Designing a minibinder for a halobacterial NikR family regulator

The surface covered by this binder belongs to a NikR family transcription regulator from Halobacteria. It takes in the target's N-terminal strand, the helices that follow it, and a largely nonpolar patch from much later in the chain. The binder, 63 residues long, meets it with two helices, two strands and their connecting loops.

Target sequence: MPVVSVSMPASLLDRLDEFIDEHDYSGRSEAVREGTRKVLTEFDDQSVPTSPAVCIVAVMFDHDTDAESSLSTLRHEHDELVTSNVHSHAGEACLELFVAEGEVDAIGTFVSRVRTVDGVGSVEYTFVDDNDEIIPR

Starting binder sequence: SIERMLRFLLLFGGDFSEEAREFMEIFLAGFSNEDDDDGDDYWDVPVPDPDGNEIILRIIRNN

All structures and outcomes here are computed predictions, untested by experiment. Each round makes two substitutions in the best design so far, and they are carried forward only if the design improves. Substitutions always belong to the binder, and target residues are marked as such.

Round 1 tries V45I and R58Y. On the binder's first strand, V45 touches target S29, V32 and R33. On the second, R58 lies against target V3 and pairs its backbone with target V4 and V6. Would this variant outcompete the starting design?

Prediction: No, it would plausibly lose by a wide margin. No reliable bound arrangement emerges, so there are no new contacts to inspect. Either a larger branched side chain or a rigid ring may crowd the strands' docking site.

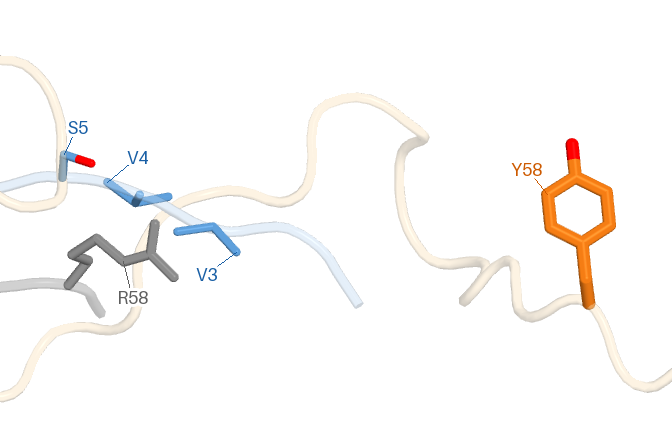
R58Y overlaid on the earlier pose, with the old side chain gray, the new one orange, and target V3, V4 and S5 blue. These views use one predicted model apiece and draw its polar contacts as dashes; the text goes by what most predictions agree on, which may be fewer bonds.

Round 2 tries I26V and N62T. I26, in the binder's second helix, rests on target L12, R15 and F19. Near the binder's C-terminus, N62 hydrogen bonds to target S7 and makes backbone bonds with target M8 and A10. Would you expect this pair to loosen the binder's hold?

Prediction: Yes, greatly, and the binder's placement becomes uncertain. Valine may be too short to fill the space against the target helix, though threonine could also be responsible.

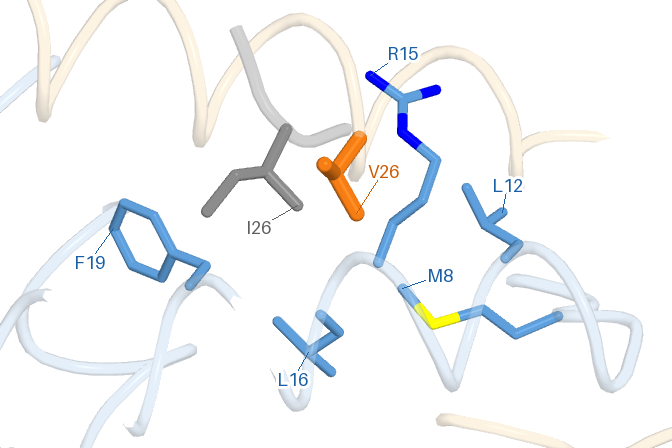
I26V among target M8, L12, R15, L16 and F19.

Round 3 tries L11H and L57N. L11, in the binder's first helix, covers target G108, and L57, on its second strand, touches target V6. Is the variant expected to bind less well than the starting design?

Prediction: Yes, far less well, with no dependable pose. Both substitutions put polar groups at nonpolar contacts, where shedding water is probably costly.

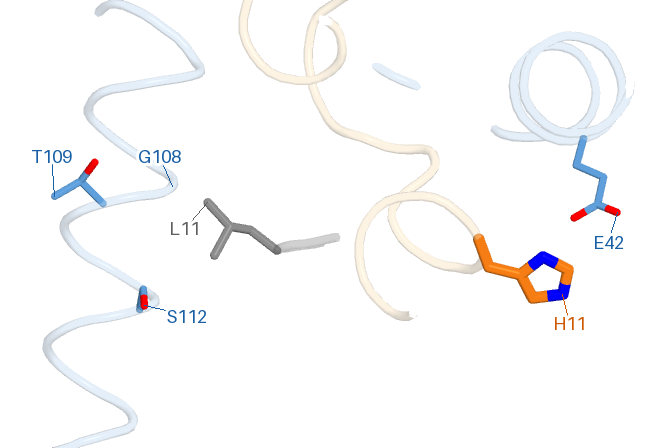
L11H overlaid on the earlier pose, near target G108, T109 and S112.

Round 4 tries L9A and N62Q. L9, in the binder's first helix, leans on target F43, while binder N62 bonds to target S7, M8 and A10. With both introduced, is binding predicted to drop?

Prediction: No, it is predicted to rise, and both substitutions are carried forward. Alanine still touches target F43, which binder F8 now reaches too. Glutamine keeps only the backbone bond to target M8. A smaller residue at position 9 may let the helix settle more closely, but the two effects cannot be separated.

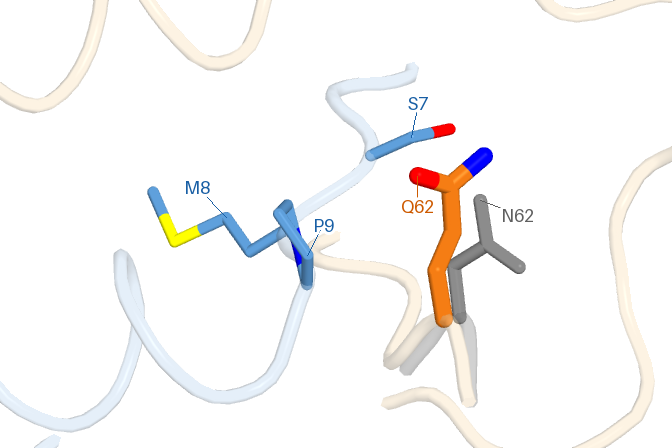
N62Q beside target S7, M8 and P9.

Round 5 tries M5W and R58F. M5, in the binder's first helix, contacts target L40 and F43, and binder R58 runs along target V3, V4 and V6. Would this variant outcompete the best design so far?

Prediction: No, it would plausibly fall far behind, and it cannot be placed with confidence. Both aromatic replacements at position 58 have accompanied large losses, although here the bulk of tryptophan is an equally reasonable suspect.

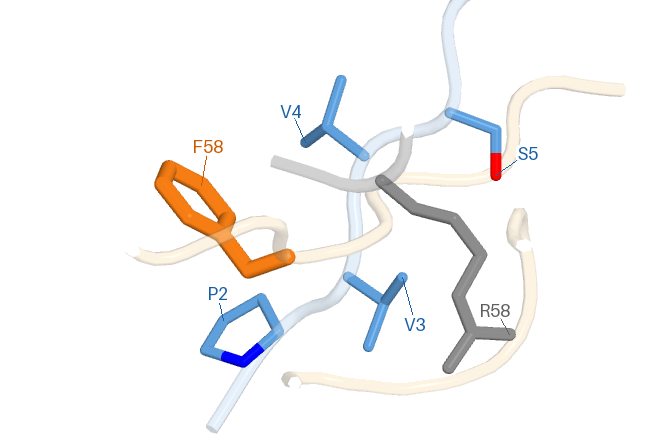
R58F overlaid on the earlier pose, along target P2, V3, V4 and S5.

Round 6 tries F31I and L57Y. F31, in the binder's second helix, covers target V4 and V6, and binder L57 now sits against target V4. Would you expect the hold to loosen?

Prediction: Yes, it loosens sharply. Isoleucine keeps target V4 but loses V6, while tyrosine touches target V4 and T36. Binder F8, F27 and W43 lose target V48, M8 and L13, respectively. Although binder G30 gains a backbone bond to target S7, the scattered losses suggest that reshaping this nonpolar cluster disturbs the wider fit.

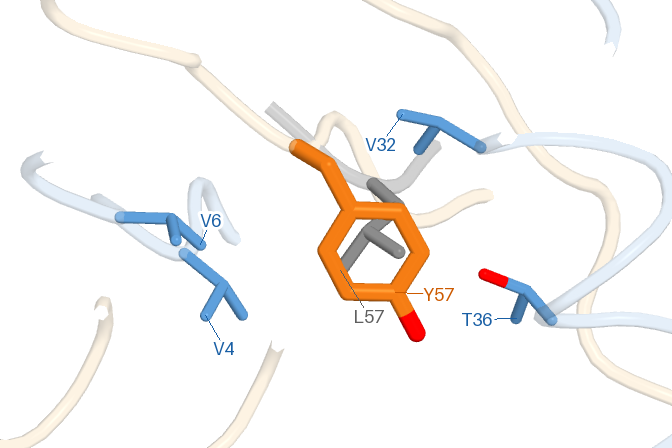
L57Y with target V4, V6, V32 and T36.

Round 7 tries A9E and E22N. Binder A9 touches target F43. Binder E22, in the second helix, contacts target F19, hydrogen bonds to target H23 and lies near the target's own negatively charged E22. Is the variant expected to bind less well?

Prediction: Yes, much less well, with no trustworthy complex. Any relief of charge repulsion may be outweighed by placing glutamate against a nonpolar ring or by disturbing the histidine bond.

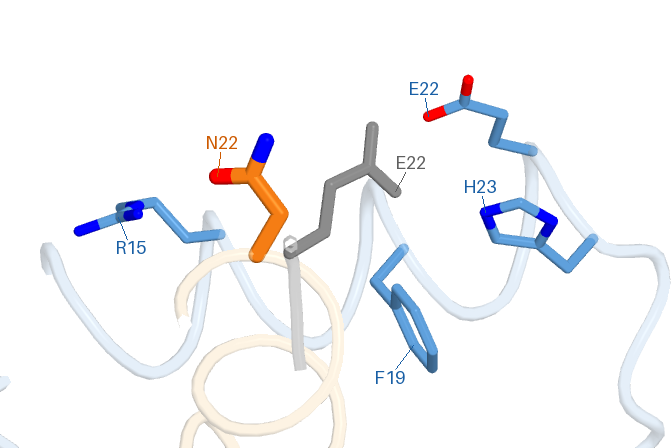
Binder E22N overlaid on the earlier pose, facing target R15, F19, E22 and H23.

Round 8 tries F23I and Q62F. F23, in the binder's second helix, nestles among target F19, V32, G35 and T36, and binder Q62 shares a backbone bond with target M8. Assuming both are made, is binding predicted to drop?

Prediction: Yes, steeply, leaving the pose unresolved. Isoleucine probably cannot fill the space between the target helices as a flat ring does, though the new phenylalanine may contribute to the loss.

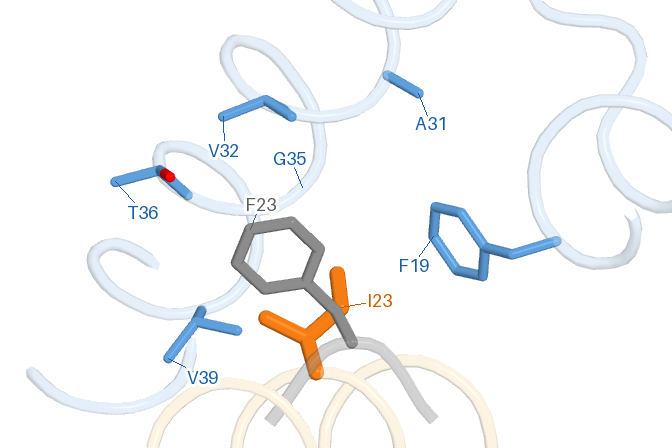
F23I overlaid on the earlier pose, amid target F19, V32, G35 and T36.

Round 9 tries E19D and E22P, both in the binder's second helix. E19 touches target F19, H23 and K38 and hydrogen bonds to target Y25, while binder E22 meets target F19 and H23. Would this variant outcompete the best design so far?

Prediction: No, it would plausibly lose heavily, and no clear binding mode appears. Proline lacks the backbone hydrogen a helix needs, and aspartate may fall short of glutamate's partners.

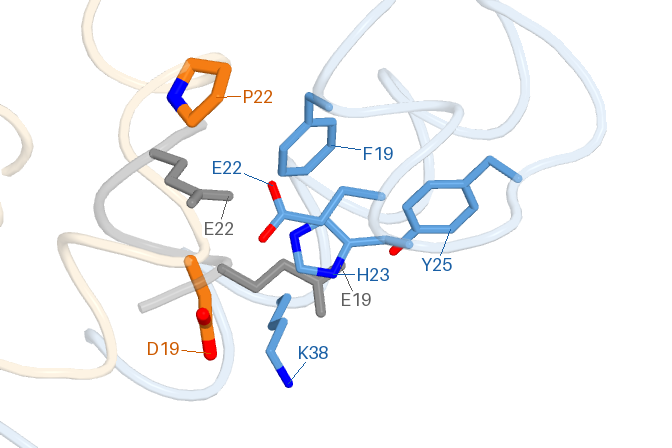
E19D and E22P overlaid on the earlier pose, near target F19, H23, Y25 and K38.

Round 10 tries F23K and E25D in the same helix. Binder F23 sits among target F19, V32, G35 and T36, whereas binder E25 only grazes target R15. Would you expect these substitutions to loosen the hold?

Prediction: Yes, severely, with no reliable placement. Burying lysine's charge is the likelier cause, and together with round 8 this suggests that the site prefers phenylalanine.

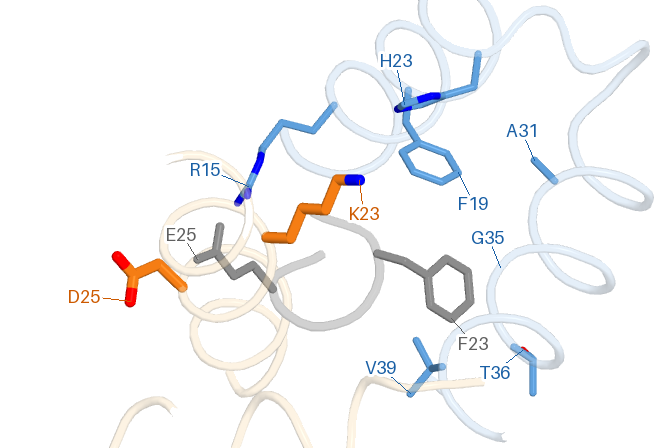
F23K and E25D overlaid on the earlier pose, with target R15, F19, G35 and T36.

Round 11 tries A9F and L57Y. Binder A9 contacts target F43, and binder L57 contacts target V4. Is this variant expected to bind less well than the best design so far?

Prediction: Yes, by a large margin, and its position on the target is uncertain. Both sites may lack room for a ring. Every replacement of binder L57, polar or bulky, has come with a large loss, though always alongside another substitution.

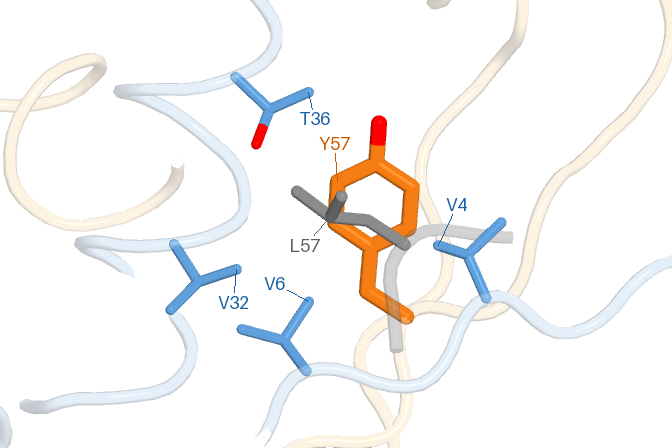
L57Y near target V4, V6, V32 and T36.

Round 12 tries F12A and E19N. F12, in the binder's first helix, fits against target I107, G108, V111, Y125 and F127, and its backbone bonds to that tyrosine. Binder E19 bonds to target Y25 and touches target F19, H23 and K38. With both introduced, is binding predicted to drop?

Prediction: Yes, a long way. Alanine retains only target V111 and Y125, asparagine bonds to target H23 instead of Y25, and binder R4 loses its salt bridge to target D105. Vacating the nonpolar patch probably explains much of the decline.

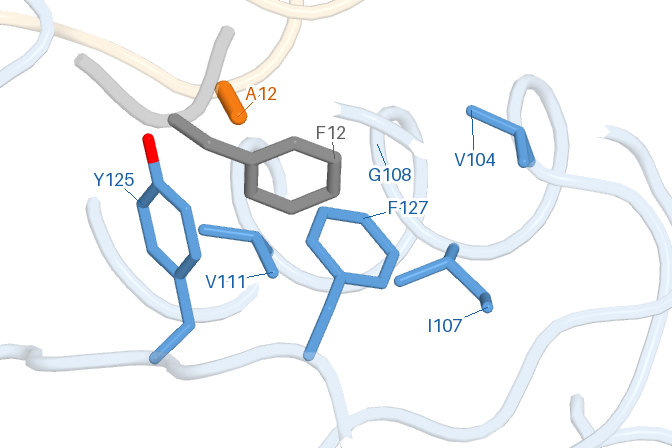
F12A against target V104, I107, G108, V111, Y125 and F127.

Round 13 tries G30A and R61E. G30, in the binder's second helix, brushes target V6, S7 and L12. R61, on its second strand, touches target L13 close to the similarly positive target R28. Would this variant outcompete the best design so far?

Prediction: Plausibly not; they look evenly matched, so neither substitution is kept. Alanine reaches target V6 and M8, and glutamate keeps target L13 while forming a salt bridge with target R28. However, binder I26 loses target L12, and binder F27 and I59 lose target V6. The gains and losses may cancel.

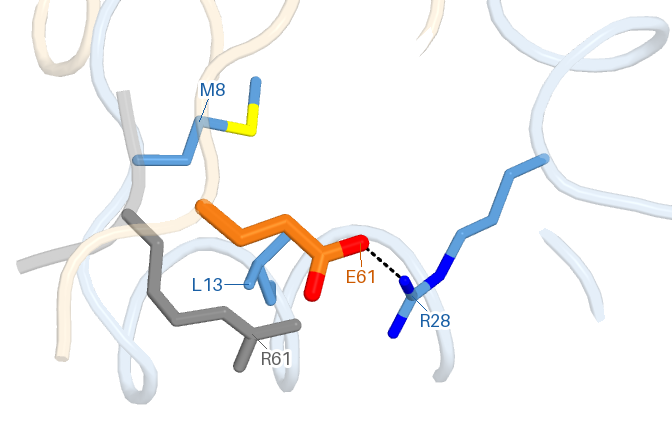
R61E beside target M8, L13 and R28.

Round 14 tries F8A and D15I. F8, in the binder's first helix, spans target F43, V48, P49 and V104, while D15, in the following loop, scarcely reaches target Q46. Would you expect a looser hold?

Prediction: Yes, it loosens. Alanine keeps only target F43, and isoleucine stays peripheral. Binder R4 loses its salt bridge to target D105, and binder F12 loses target V111. Alanine is probably too small to support this end of the interface.

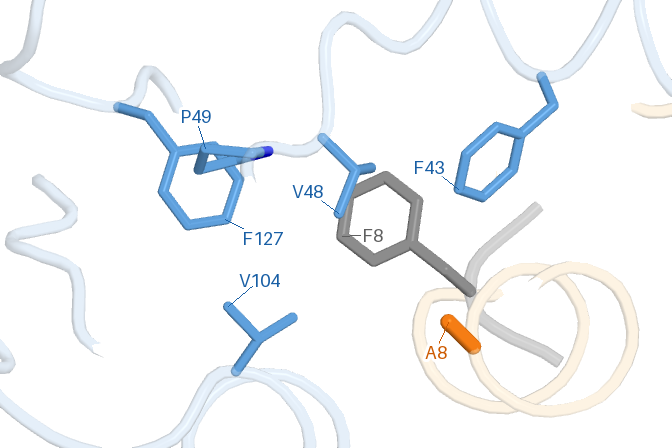
F8A with target F43, V48, P49 and V104.

Round 15 tries F8I and F16L. Binder F8 contacts target F43, V48, P49 and V104, and F16, in the loop between the binder's helices, lies on target E42, F43 and Q46. Is the variant expected to bind less well?

Prediction: No, it is expected to bind better, and both substitutions are carried forward. Isoleucine holds target F43 and V48, and leucine keeps target E42. Binder R4 trades target D105 for a salt bridge with target D45 and a bond to the backbone of target V48. Binder I2 gains target T36, while binder M5 loses target F43. Smaller but still substantial nonpolar side chains may let the first helix reseat favorably.

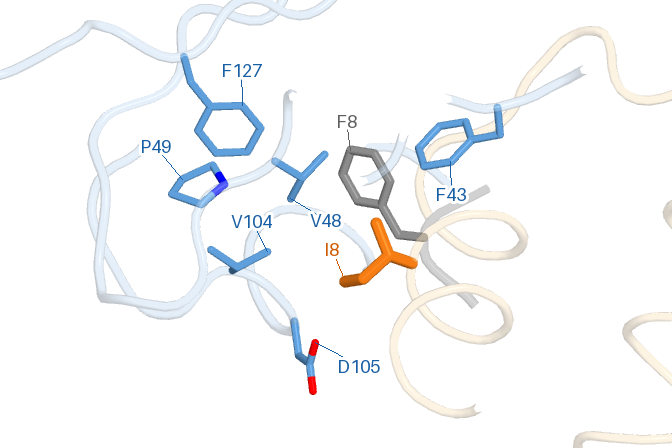
F8I near target F43, V48, P49, V104 and D105.

Round 16 tries N33I and V45S. N33, in the binder's second helix, skims target S7, P9 and L12, and binder V45 presses on target S29, V32 and R33. Assuming both are made, is binding predicted to drop?

Prediction: Yes, drastically, with no credible pose. Serine may give up useful nonpolar packing. Taken with round 1, this hints that position 45 suits valine's size, though neither round isolates it.

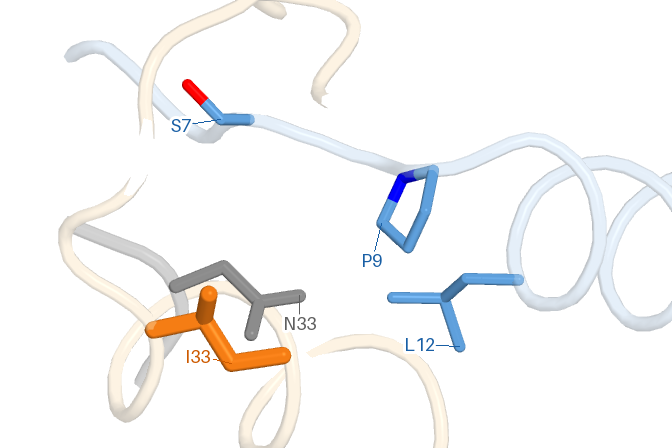
N33I overlaid on the earlier pose, beside target S7, P9 and L12.

Round 17 tries P46I and P50S. The backbone of P46, on the binder's first strand, hydrogen bonds to target R33, and P50, in the next loop, touches target L40 and D45. Would this variant outcompete the best design so far?

Prediction: Yes, plausibly it would, and both substitutions are kept. Isoleucine contacts target M1, while serine bonds to target D45 and touches target Q46. Binder F12 gains target V48, although binder I2 and I59 lose target T36 and V32, respectively. Isoleucine may suit a strand better than proline does, and serine's hydroxyl may suit this polar edge.

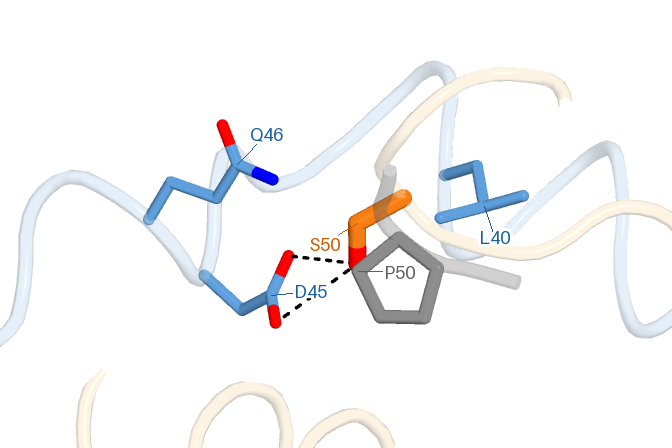
P50S with target L40, D45 and Q46.

Round 18 tries I2Y and F12Y in the binder's first helix. I2 touches target V4. Binder F12 is surrounded by target F43, V48, V104, I107, G108, V111, Y125 and F127, and its backbone bonds to target R115. Would you expect the hold to loosen?

Prediction: Yes, it loosens. Binder Y2 bonds to target T36, but binder Y12 shifts toward target P49 and leaves target I107, G108, V111, R115 and Y125. Binder R4 regains target D105 while losing its bonds to the backbone of target V48 and P49. The added hydroxyl at position 12 may fit the nonpolar pocket poorly and displace the helix.

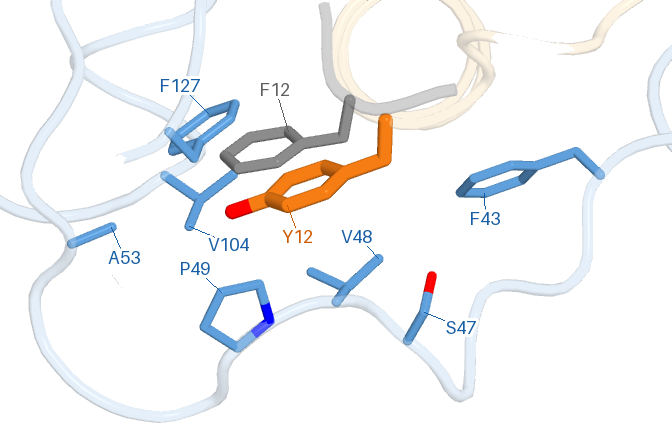
F12Y with the old binder overlaid on the new pose, near target F43, V48, P49, V104 and F127.

The best design overall comes from round 17. It carries F8I, L9A, F16L, P46I, P50S and N62Q, and is predicted to bind far better than the start, with a confidently modelled interface.

Final binder sequence: SIERMLRIALLFGGDLSEEAREFMEIFLAGFSNEDDDDGDDYWDVIVPDSDGNEIILRIIRQN

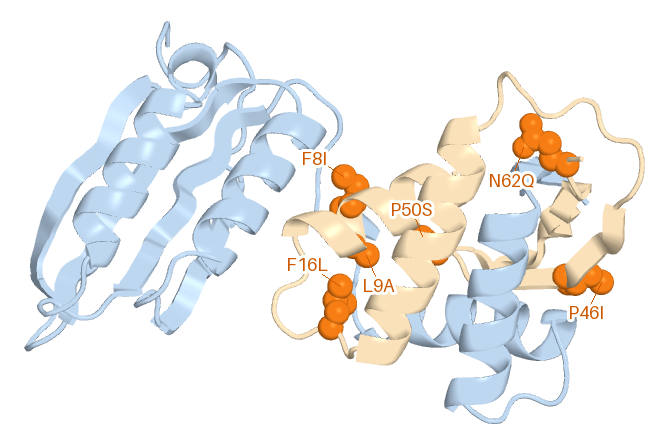
The whole final complex, with the target pale blue, the binder pale orange and the side chains that differ from the start as orange spheres.

Because substitutions come in pairs, the preferences of single positions are inferences. The predictions favor a binder whose residues 56, 58, 60 and 62 pair their backbones with the target's N-terminal strand, supported by closely fitted nonpolar side chains. These include binder F12 in the pocket around target V111 and Y125, binder F23, I26 and V45 against the target helices, and binder F31 and L57 over target V4. At the polar margins, they favor hydrogen-bonding partners: binder E19, E22 and S50 for target Y25, H23 and D45, respectively.

The predictions also favor medium aliphatic side chains at binder positions 8 and 16, alanine at 9, isoleucine at 46 and glutamine at 62. They argue against charged or polar groups at the nonpolar contacts, new rings at 5, 9, 57 or 58, alanine at 8 or 12, and proline within the second helix.